# Substitutions in a minibinder against a DUF1127 protein

The target is a DUF1127 domain-containing protein from Rhodobacterales.

Target sequence: MAYANTTRIGHHGLGDRVSALVASVKLALAQRRIYRQTVRELNSLTTRELSDLGIHRSMITRIAMEAAYGL

Starting binder sequence: MAEEIIRELMELLEDLAGYIIRTGEPSNVKLVQRMLRLRREAKAVGFSEEVKREAEREFEKVLRELSRKYGVSEEELRRELSQRFHIVINA

Backbone model:
């Protein structure tokens, strides 16, 4: 099945490339938002609350990186 | 709204208990993220004291069910789970 308006010179993938770029940017922004929000929220807990969760403050960056980026 | 948050919180606590028992680890990132999301939602809604008491009753019920399921005392389960419950409910 072929698209009726396919052009090799007319940047056949231009609409697709723009769409992919927009999706990539949206993903990156969402990941960064998750990271920042996770850091903010964990830092808003008291040290006692974090300890009860099994979390030391030194772990917060790693937890947020994993939450946002799967690392 | 409040009812759904409480239900999702109980599901989180059930999943956490199973995870701790299976792995010996106190949590994982996905469970922490679920708790933080529920905390945000609970804070936005603002639970009345009546809703908090209802949540406490549901928590006690879940503790009994988990104790039966895993053969672990309710007291031990409460020690492991209560902080997450209270962080969300009192947000």
């Amino acid at each position: 099945m072929a698209y009726a308006n396919t052009t090799r010179i007319g940047h056949h993938g231009l609409g697709d490339r723009v769409s992919a770029l927009v999706a990539s940017v949206k993903l990156a922004l969402a990941q960064r938002r998750i990271y920042r929000q996770t850091v903010r929220e964990l830092n808003s807990l008291t040290t006692r609350e974090l300890s009860d969760l099994g979390i030391h403050r030194s772990m917060i960056t790693r937890i947020a990186m994993e939450a946002a980026y799967g690392l | 709204m409040a009812e759904e948050i409480i239900r999702e919180l109980m599901e989180l606590l059930e999943d956490l208990a199973g995870y701790i028992i299976r792995t010996g680890e106190p949590s994982n990132v996905k469970l922490v993220q679920r708790m933080l999301r529920l905390r945000r939602e609970a804070k936005a809604v603002g639970f009345s004291e009546e809703v908090k008491r209802e949540a406490e009753r549901e928590f006690e019920k879940v503790l009994r069910e988990l104790s039966r399921k895993y053969g672990v005392s309710e007291e031990e389960l409460r020690r492991e789970l209560s902080q997450r419950f209270h962080i969300v409910i009192n947000a």

All structures here are computer models, and all binding outcomes are predicted from them rather than measured.

1. Which direction does predicted binding move with L36R, R40N and Q83S? Downward. In the starting design, the first parent, binder Leu36 rests against target Glu41 and Leu42, binder Arg40 forms a salt bridge with that glutamate, and binder Gln83 hydrogen-bonds to target Asp52. The variant has no reliable pose, so lost packing and charge pairing are only a likely explanation.

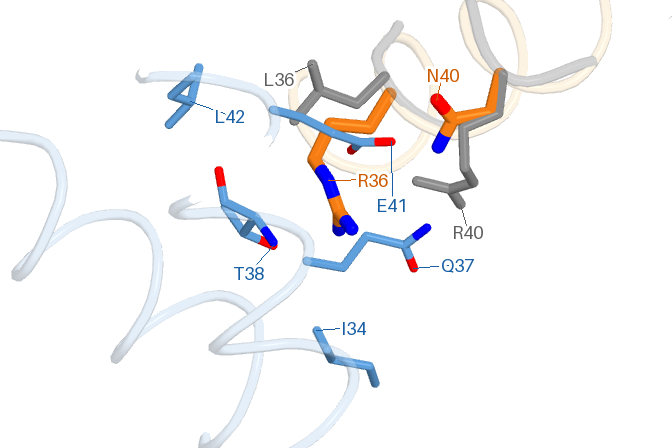
L36R and R40N laid onto the parent's pose near target Gln37, Glu41 and Leu42, with old side chains gray, new ones orange and target residues blue. Here and below, any dashes link polar atoms that lie close in one sampled model; the text counts only contacts that most of the models share.

2. Is the M1S, R34K, R84Y variant a gain, a loss or neutral for predicted binding? A gain, and it becomes the parent. Binder positions 1 and 34 make no lasting target contact before or after, while Tyr84 lies against target Leu53 as the arginine did. An aromatic ring may suit that leucine better than a charged side chain, though its effect is not isolated.

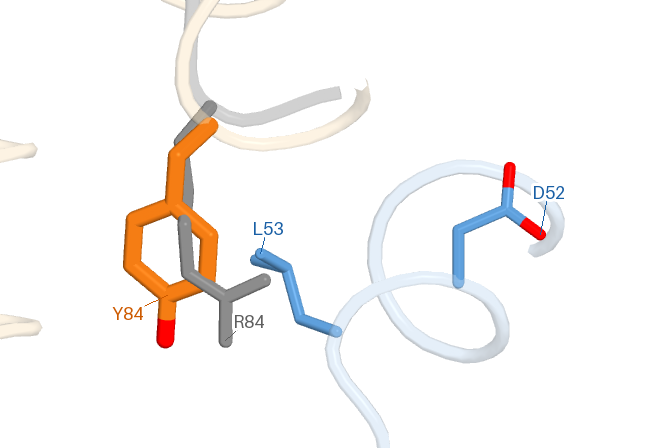
R84Y beside target Asp52 and Leu53.

3. Does the V29L, R40A, I87L variant lose affinity? Yes, a large loss is predicted. In the parent, Val29 sits against target Ile63, Glu66 and Ala67, and binder Ile87 against target Glu49 and Leu53. The variant cannot be placed with confidence, but alanine cannot keep the salt bridge to target Glu41, and the leucines may fit their patches less well.

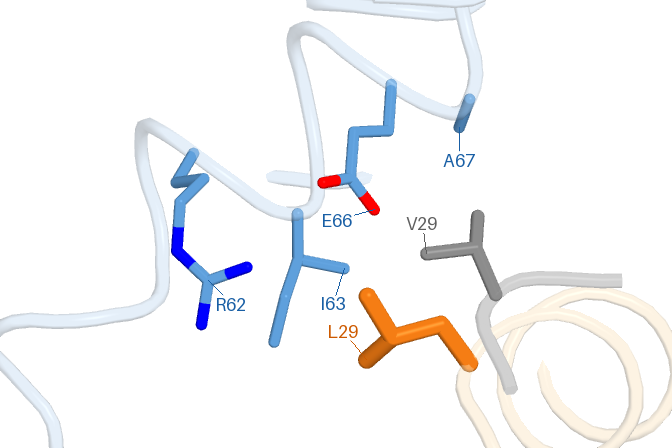
V29L beside target Ile63, Glu66 and Ala67.

4. Would R39M with Q83D make a stronger or a weaker candidate? Much weaker, the prediction suggests, and its pose is uncertain. Binder Arg39 hydrogen-bonds to target Ser44 and touches target Leu45, and methionine has no equivalent donor. Binder Asp83 would also bring a negative charge near target Asp52, where repulsion is plausible.

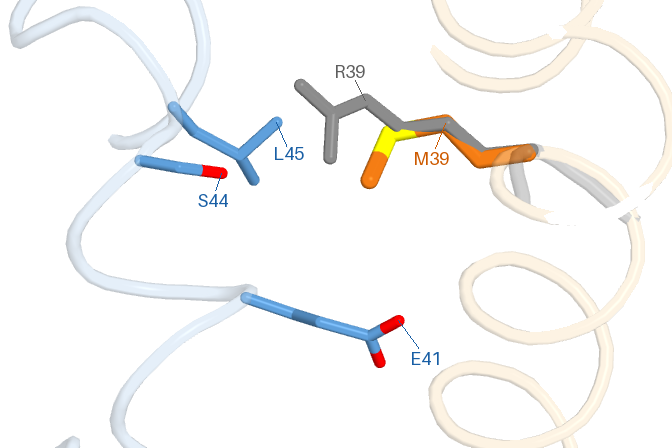
R39M laid onto the parent's pose near target Glu41, Ser44 and Leu45.

5. Which way does computed binding go with L36F, R39A and R40G? Sharply downward. No dependable pose emerges, but the binder gives up the arginines that reach target Ser44 and Glu41. Phenylalanine may also crowd target Glu41 and Leu42, and glycine may loosen the binder's second helix.

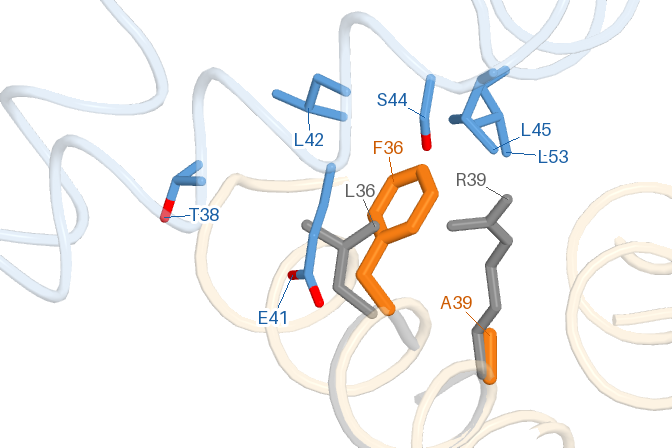
L36F and R39A laid onto the parent's pose near target Glu41, Leu42 and Ser44.

6. Do L36V, R39L and Y84S amount to a gain, a loss or no change? A large predicted loss, with no trustworthy placement on the target. Valine shortens the side chain facing target Leu42, leucine cannot hydrogen-bond to target Ser44, and serine offers little to cover target Leu53. Any of these could contribute.

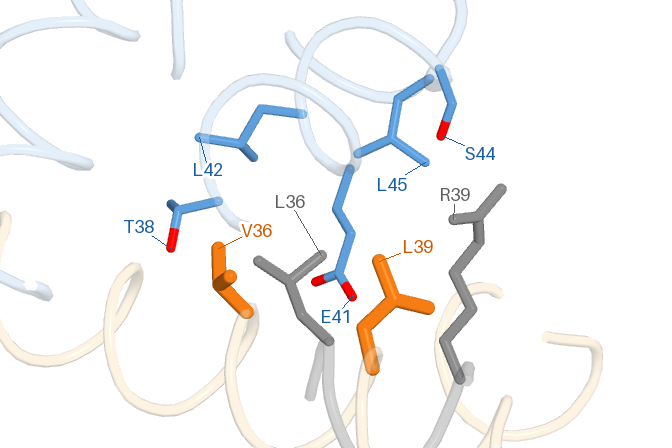
L36V and R39L beside target Glu41, Leu42, Ser44 and Leu45.

7. Is affinity lost with V29L, M35R and Y84R? Yes, predicted affinity falls steeply. The parent's Tyr84 leans on target Leu53, which binder Met35 only grazes. The variant's pose is unresolved, but two positive charges probably suit that nonpolar spot poorly, and leucine may fit less well than valine near target Ile63.

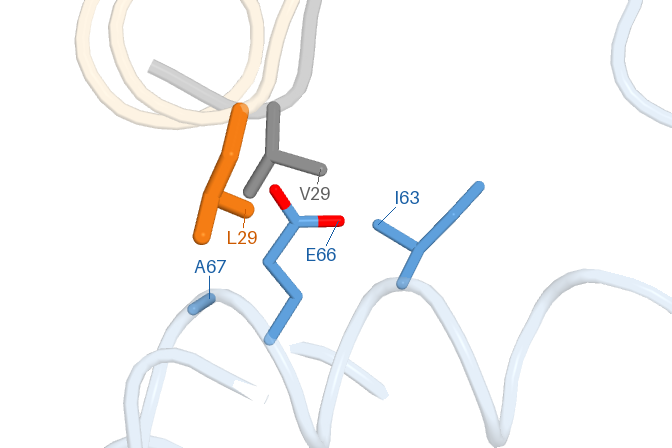
V29L laid onto the parent's pose near target Ile63, Glu66 and Ala67.

8. Would the Q83A, Y84M design bind more strongly or more weakly? Much more strongly, by prediction, and it becomes the parent. On the binder's fourth helix, Ala83 still meets target Asp52 and Met84 still meets target Leu53. Elsewhere, binder Arg40 adds packing to its salt bridge with target Glu41. A small residue beside a flexible nonpolar one may let the surfaces settle together, though neither substitution can be credited alone.

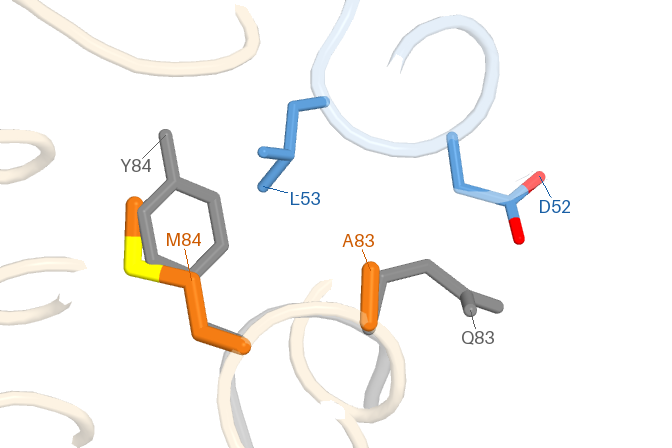
Q83A and Y84M beside target Asp52 and Leu53.

9. Where does modelled binding move with V29L and R39V? Far downward. Binder Leu29 keeps target Glu66 but loses target Ile63 and Ala67, suggesting that valine's compact shape fits this helix better. Binder Val39 gives up the hydrogen bond to target Ser44 and finds no steady partner.

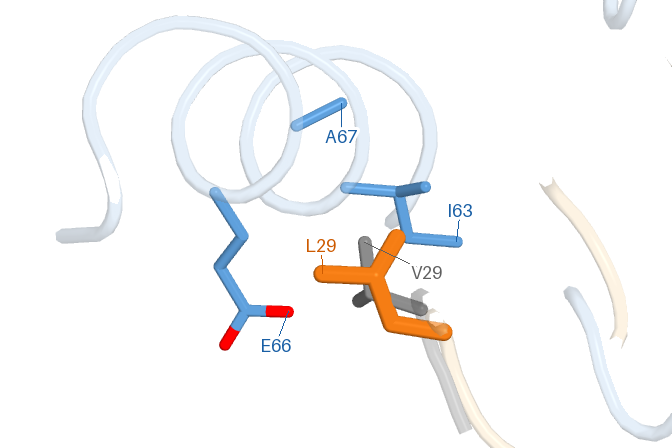
V29L beside target Ile63, Glu66 and Ala67.

10. Is V29A with A83I a gain, a loss or neutral? A predicted loss. Binder Ile83 reaches beyond target Asp52 to target Glu49 and Leu53, while binder Ala29 retains only target Glu66. The added contacts may fail to repay the lost packing on target Ile63 and Ala67, or bulk at binder position 83 may itself be unhelpful.

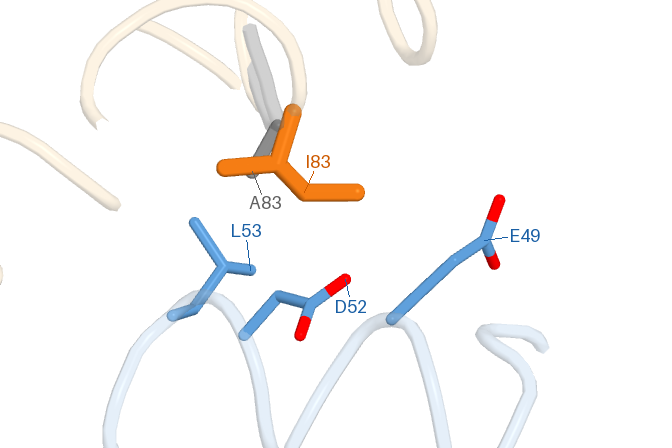
A83I beside target Glu49, Asp52 and Leu53.

11. Does the L36R, R39A design give up affinity? Yes, the computed drop is large, and no convincing pose is found. Alanine removes the side chain that bonds to target Ser44. Binder Arg36 could in principle pair with target Glu41, but it is probably a poor replacement for leucine against nonpolar target Leu42.

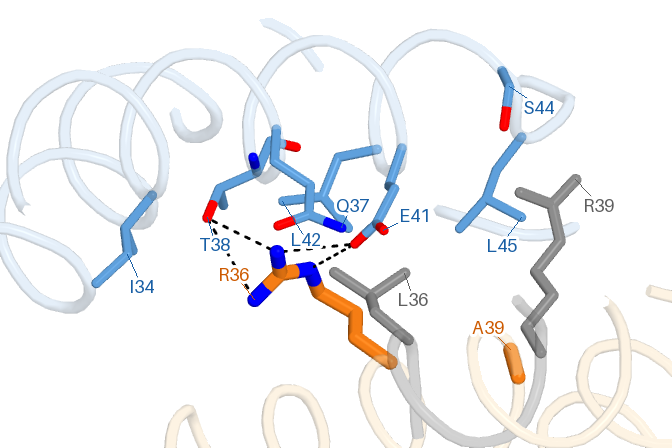
L36R and R39A beside target Glu41, Leu42 and Ser44.

12. Would M35W, R39Q and M84Y give a stronger or a weaker candidate? A far weaker one is predicted. Binder Trp35 adds target Leu45 to its contact with target Leu53, and binder Tyr84 gains a hydrogen bond to the latter's backbone. However, binder Gln39 loses the bond to target Ser44, while binder Leu36 and Arg40 stop packing against target Glu41 and Gln37, respectively. These losses along the second helix appear to outweigh the additions.

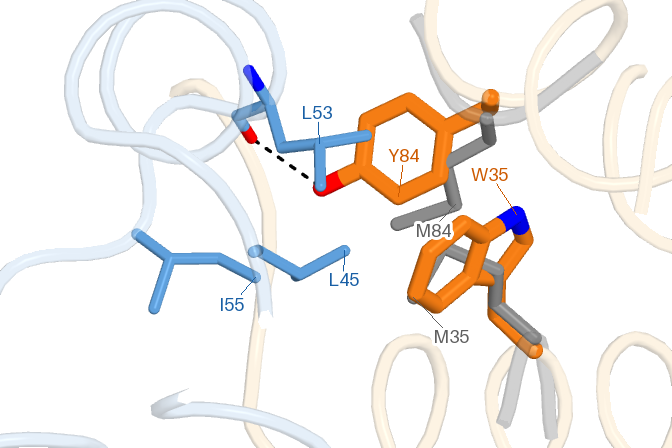
M35W and M84Y near target Leu45, Leu53 and Ile55, with the parent laid onto the new pose.

13. Which direction does predicted binding take with V29Y, Q33M and A83L? Steeply downward. Binder Tyr29 keeps valine's partners, Met33 trades a hydrogen bond to target Thr38 for packing, and binder Leu83 shifts from target Asp52 to target Glu49 and Leu53. Meanwhile, binder Met35 and Ile87 lose target Leu53 and Glu49, respectively. Added bulk at positions 29 and 83 may disturb the binder's overall fit.

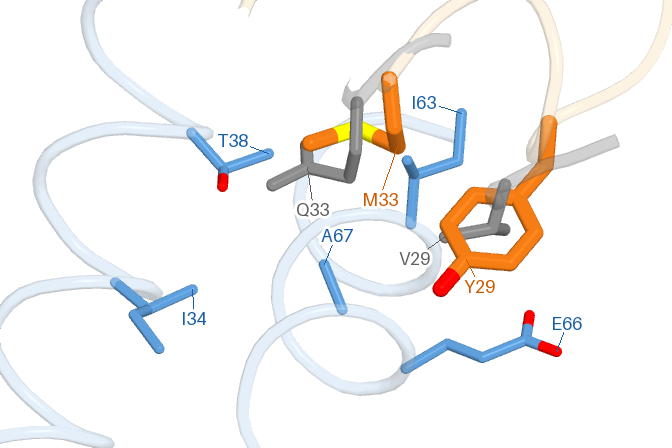
V29Y and Q33M beside target Thr38, Ile63, Glu66 and Ala67.

14. Does L16A with Q33M count as a gain, a loss or neutral? A predicted gain, and this design becomes the parent. Binder position 16, in the first helix, has no stable target contact in either form. Binder Met33 nestles against target Thr38 and Ala67, giving up glutamine's hydrogen bond to the threonine. Their methyl groups may favor a nonpolar partner, although L16A could contribute indirectly.

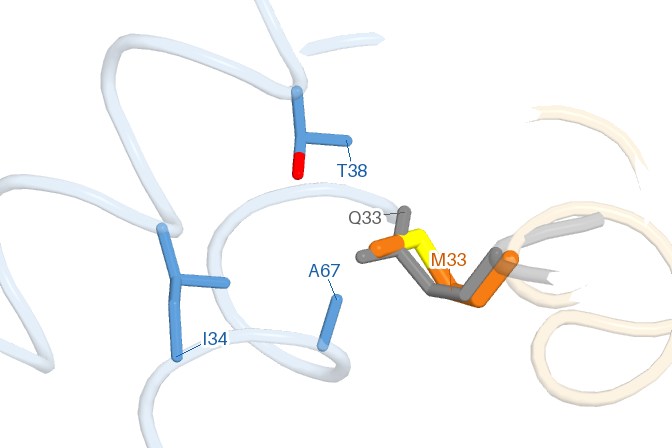
Q33M beside target Ile34, Thr38 and Ala67.

15. Do R40Q and I87F cost affinity? Yes, a great deal in the prediction. The parent's Arg40 lies along target Gln37 and Glu41, and its Ile87 touches target Leu45 and Glu49. The new pose is uncertain, but neutral glutamine cannot form the salt bridge to target Glu41, and phenylalanine may be too large for isoleucine's place.

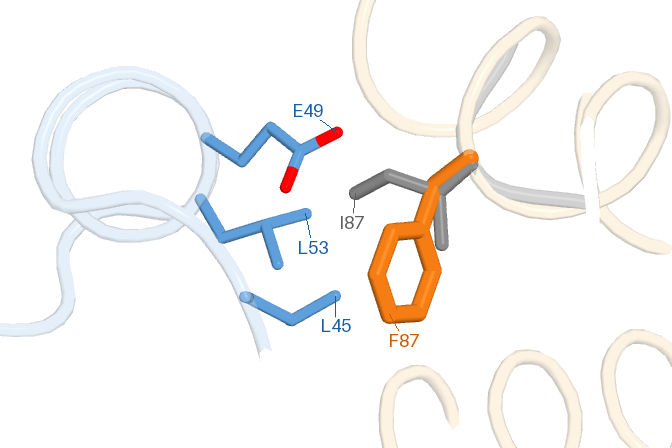
I87F laid onto the parent's pose near target Leu45, Glu49 and Leu53.

16. Is the V29I, R39M design a stronger or a weaker candidate? Weaker, as modelled. Although only one carbon larger than valine, binder Ile29 loses target Ile63 and Ala67 and holds only target Glu66. Binder Met39 lies against target Glu41 instead of bonding to target Ser44, and that new contact apparently does not cover the losses.

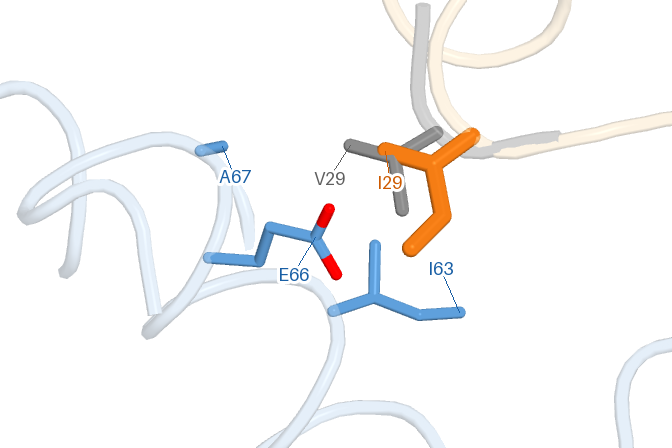
V29I beside target Ile63, Glu66 and Ala67.

17. Which way does expected binding move with S27R and I87Y? Far downward. In a binder loop, Arg27 keeps serine's hydrogen bond to the backbone of target Leu53 and adds packing there and on target Gly54. Binder Tyr87 keeps target Leu45 but exchanges target Glu49 for Leu53. The binder shifts, gaining contacts with target Ile63, Glu66 and Thr38, but its Pro26, Val29 and Met33 part from target Leu53, Ala67 and Thr38, respectively. The larger side chains may force a poorer fit.

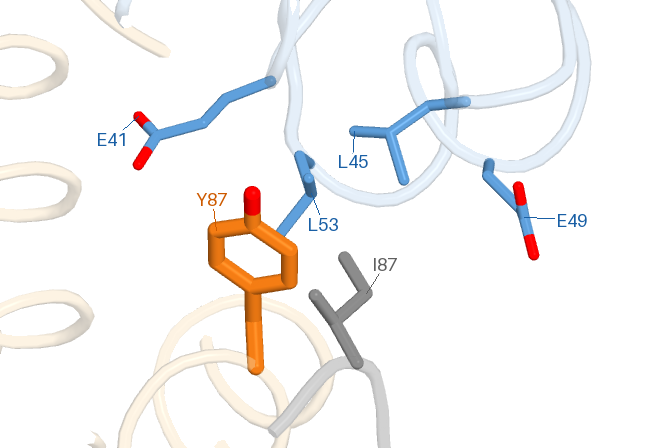
I87Y beside target Leu45, Glu49 and Leu53.

18. Is P26A with M33E a gain, a loss or neutral for binding? A computed loss. Binder Ala26 touches target Leu53 as proline did, while binder Glu33 keeps target Ala67 but loses target Thr38. A charge may be unwelcome on this patch, and removing proline may make the binder's loop more flexible.

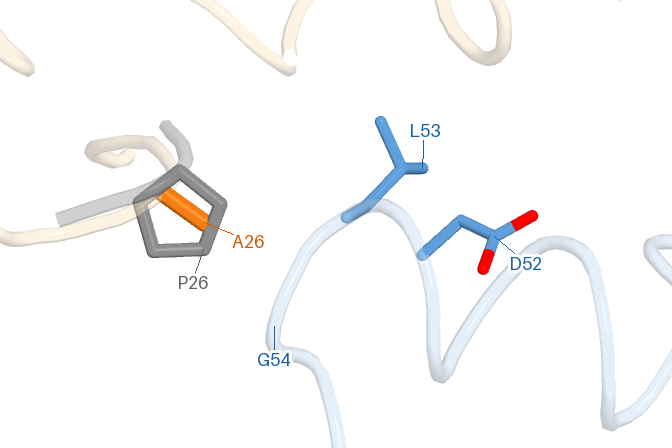
P26A beside target Asp52, Leu53 and Gly54.

The best design overall is design 14, which carries M1S, L16A, Q33M, R34K, Q83A and R84M and is predicted to bind far better than the start.

Its sequence: SAEEIIRELMELLEDAAGYIIRTGEPSNVKLVMKMLRLRREAKAVGFSEEVKREAEREFEKVLRELSRKYGVSEEELRRELSAMFHIVINA

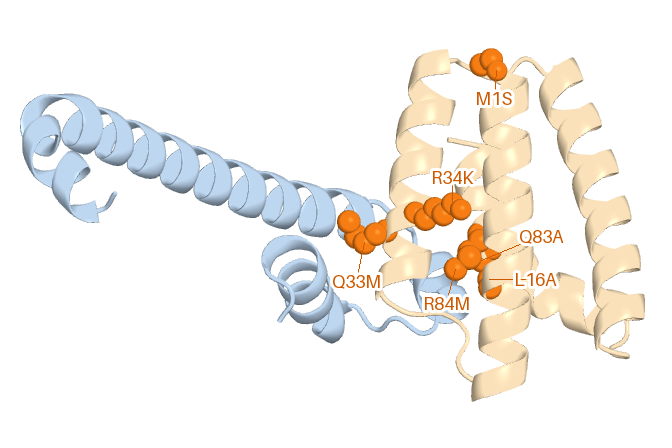
The whole final complex, with the target pale blue, the binder pale orange and side chains that differ from the start as orange spheres.

The predictions favor a binder whose second helix combines close nonpolar packing with two arginines. Compact Val29 fits target Ile63, Glu66 and Ala67, flexible Met33 covers target Thr38 and Ala67, and binder Leu36 meets target Glu41 and Leu42. Binder Arg39 hydrogen-bonds to target Ser44, and binder Arg40 pairs with target Glu41.

Around target Leu53, they favor the binder's nonpolar Pro26, Met35 and Met84, with binder Ser27 bonding to its backbone and binder Val32 touching nearby target Ile55. The binder's fourth helix does best with small Ala83 against target Asp52 and branched Ile87 against target Leu45 and Glu49.

Because the substitutions come in groups, each preference is an inference. With that limit, the predictions argue against replacing binder Val29, Leu36, Arg39 or Arg40, adding charge at position 33 or facing target Leu53, and placing bulky side chains at binder position 83 or aromatic rings at 87.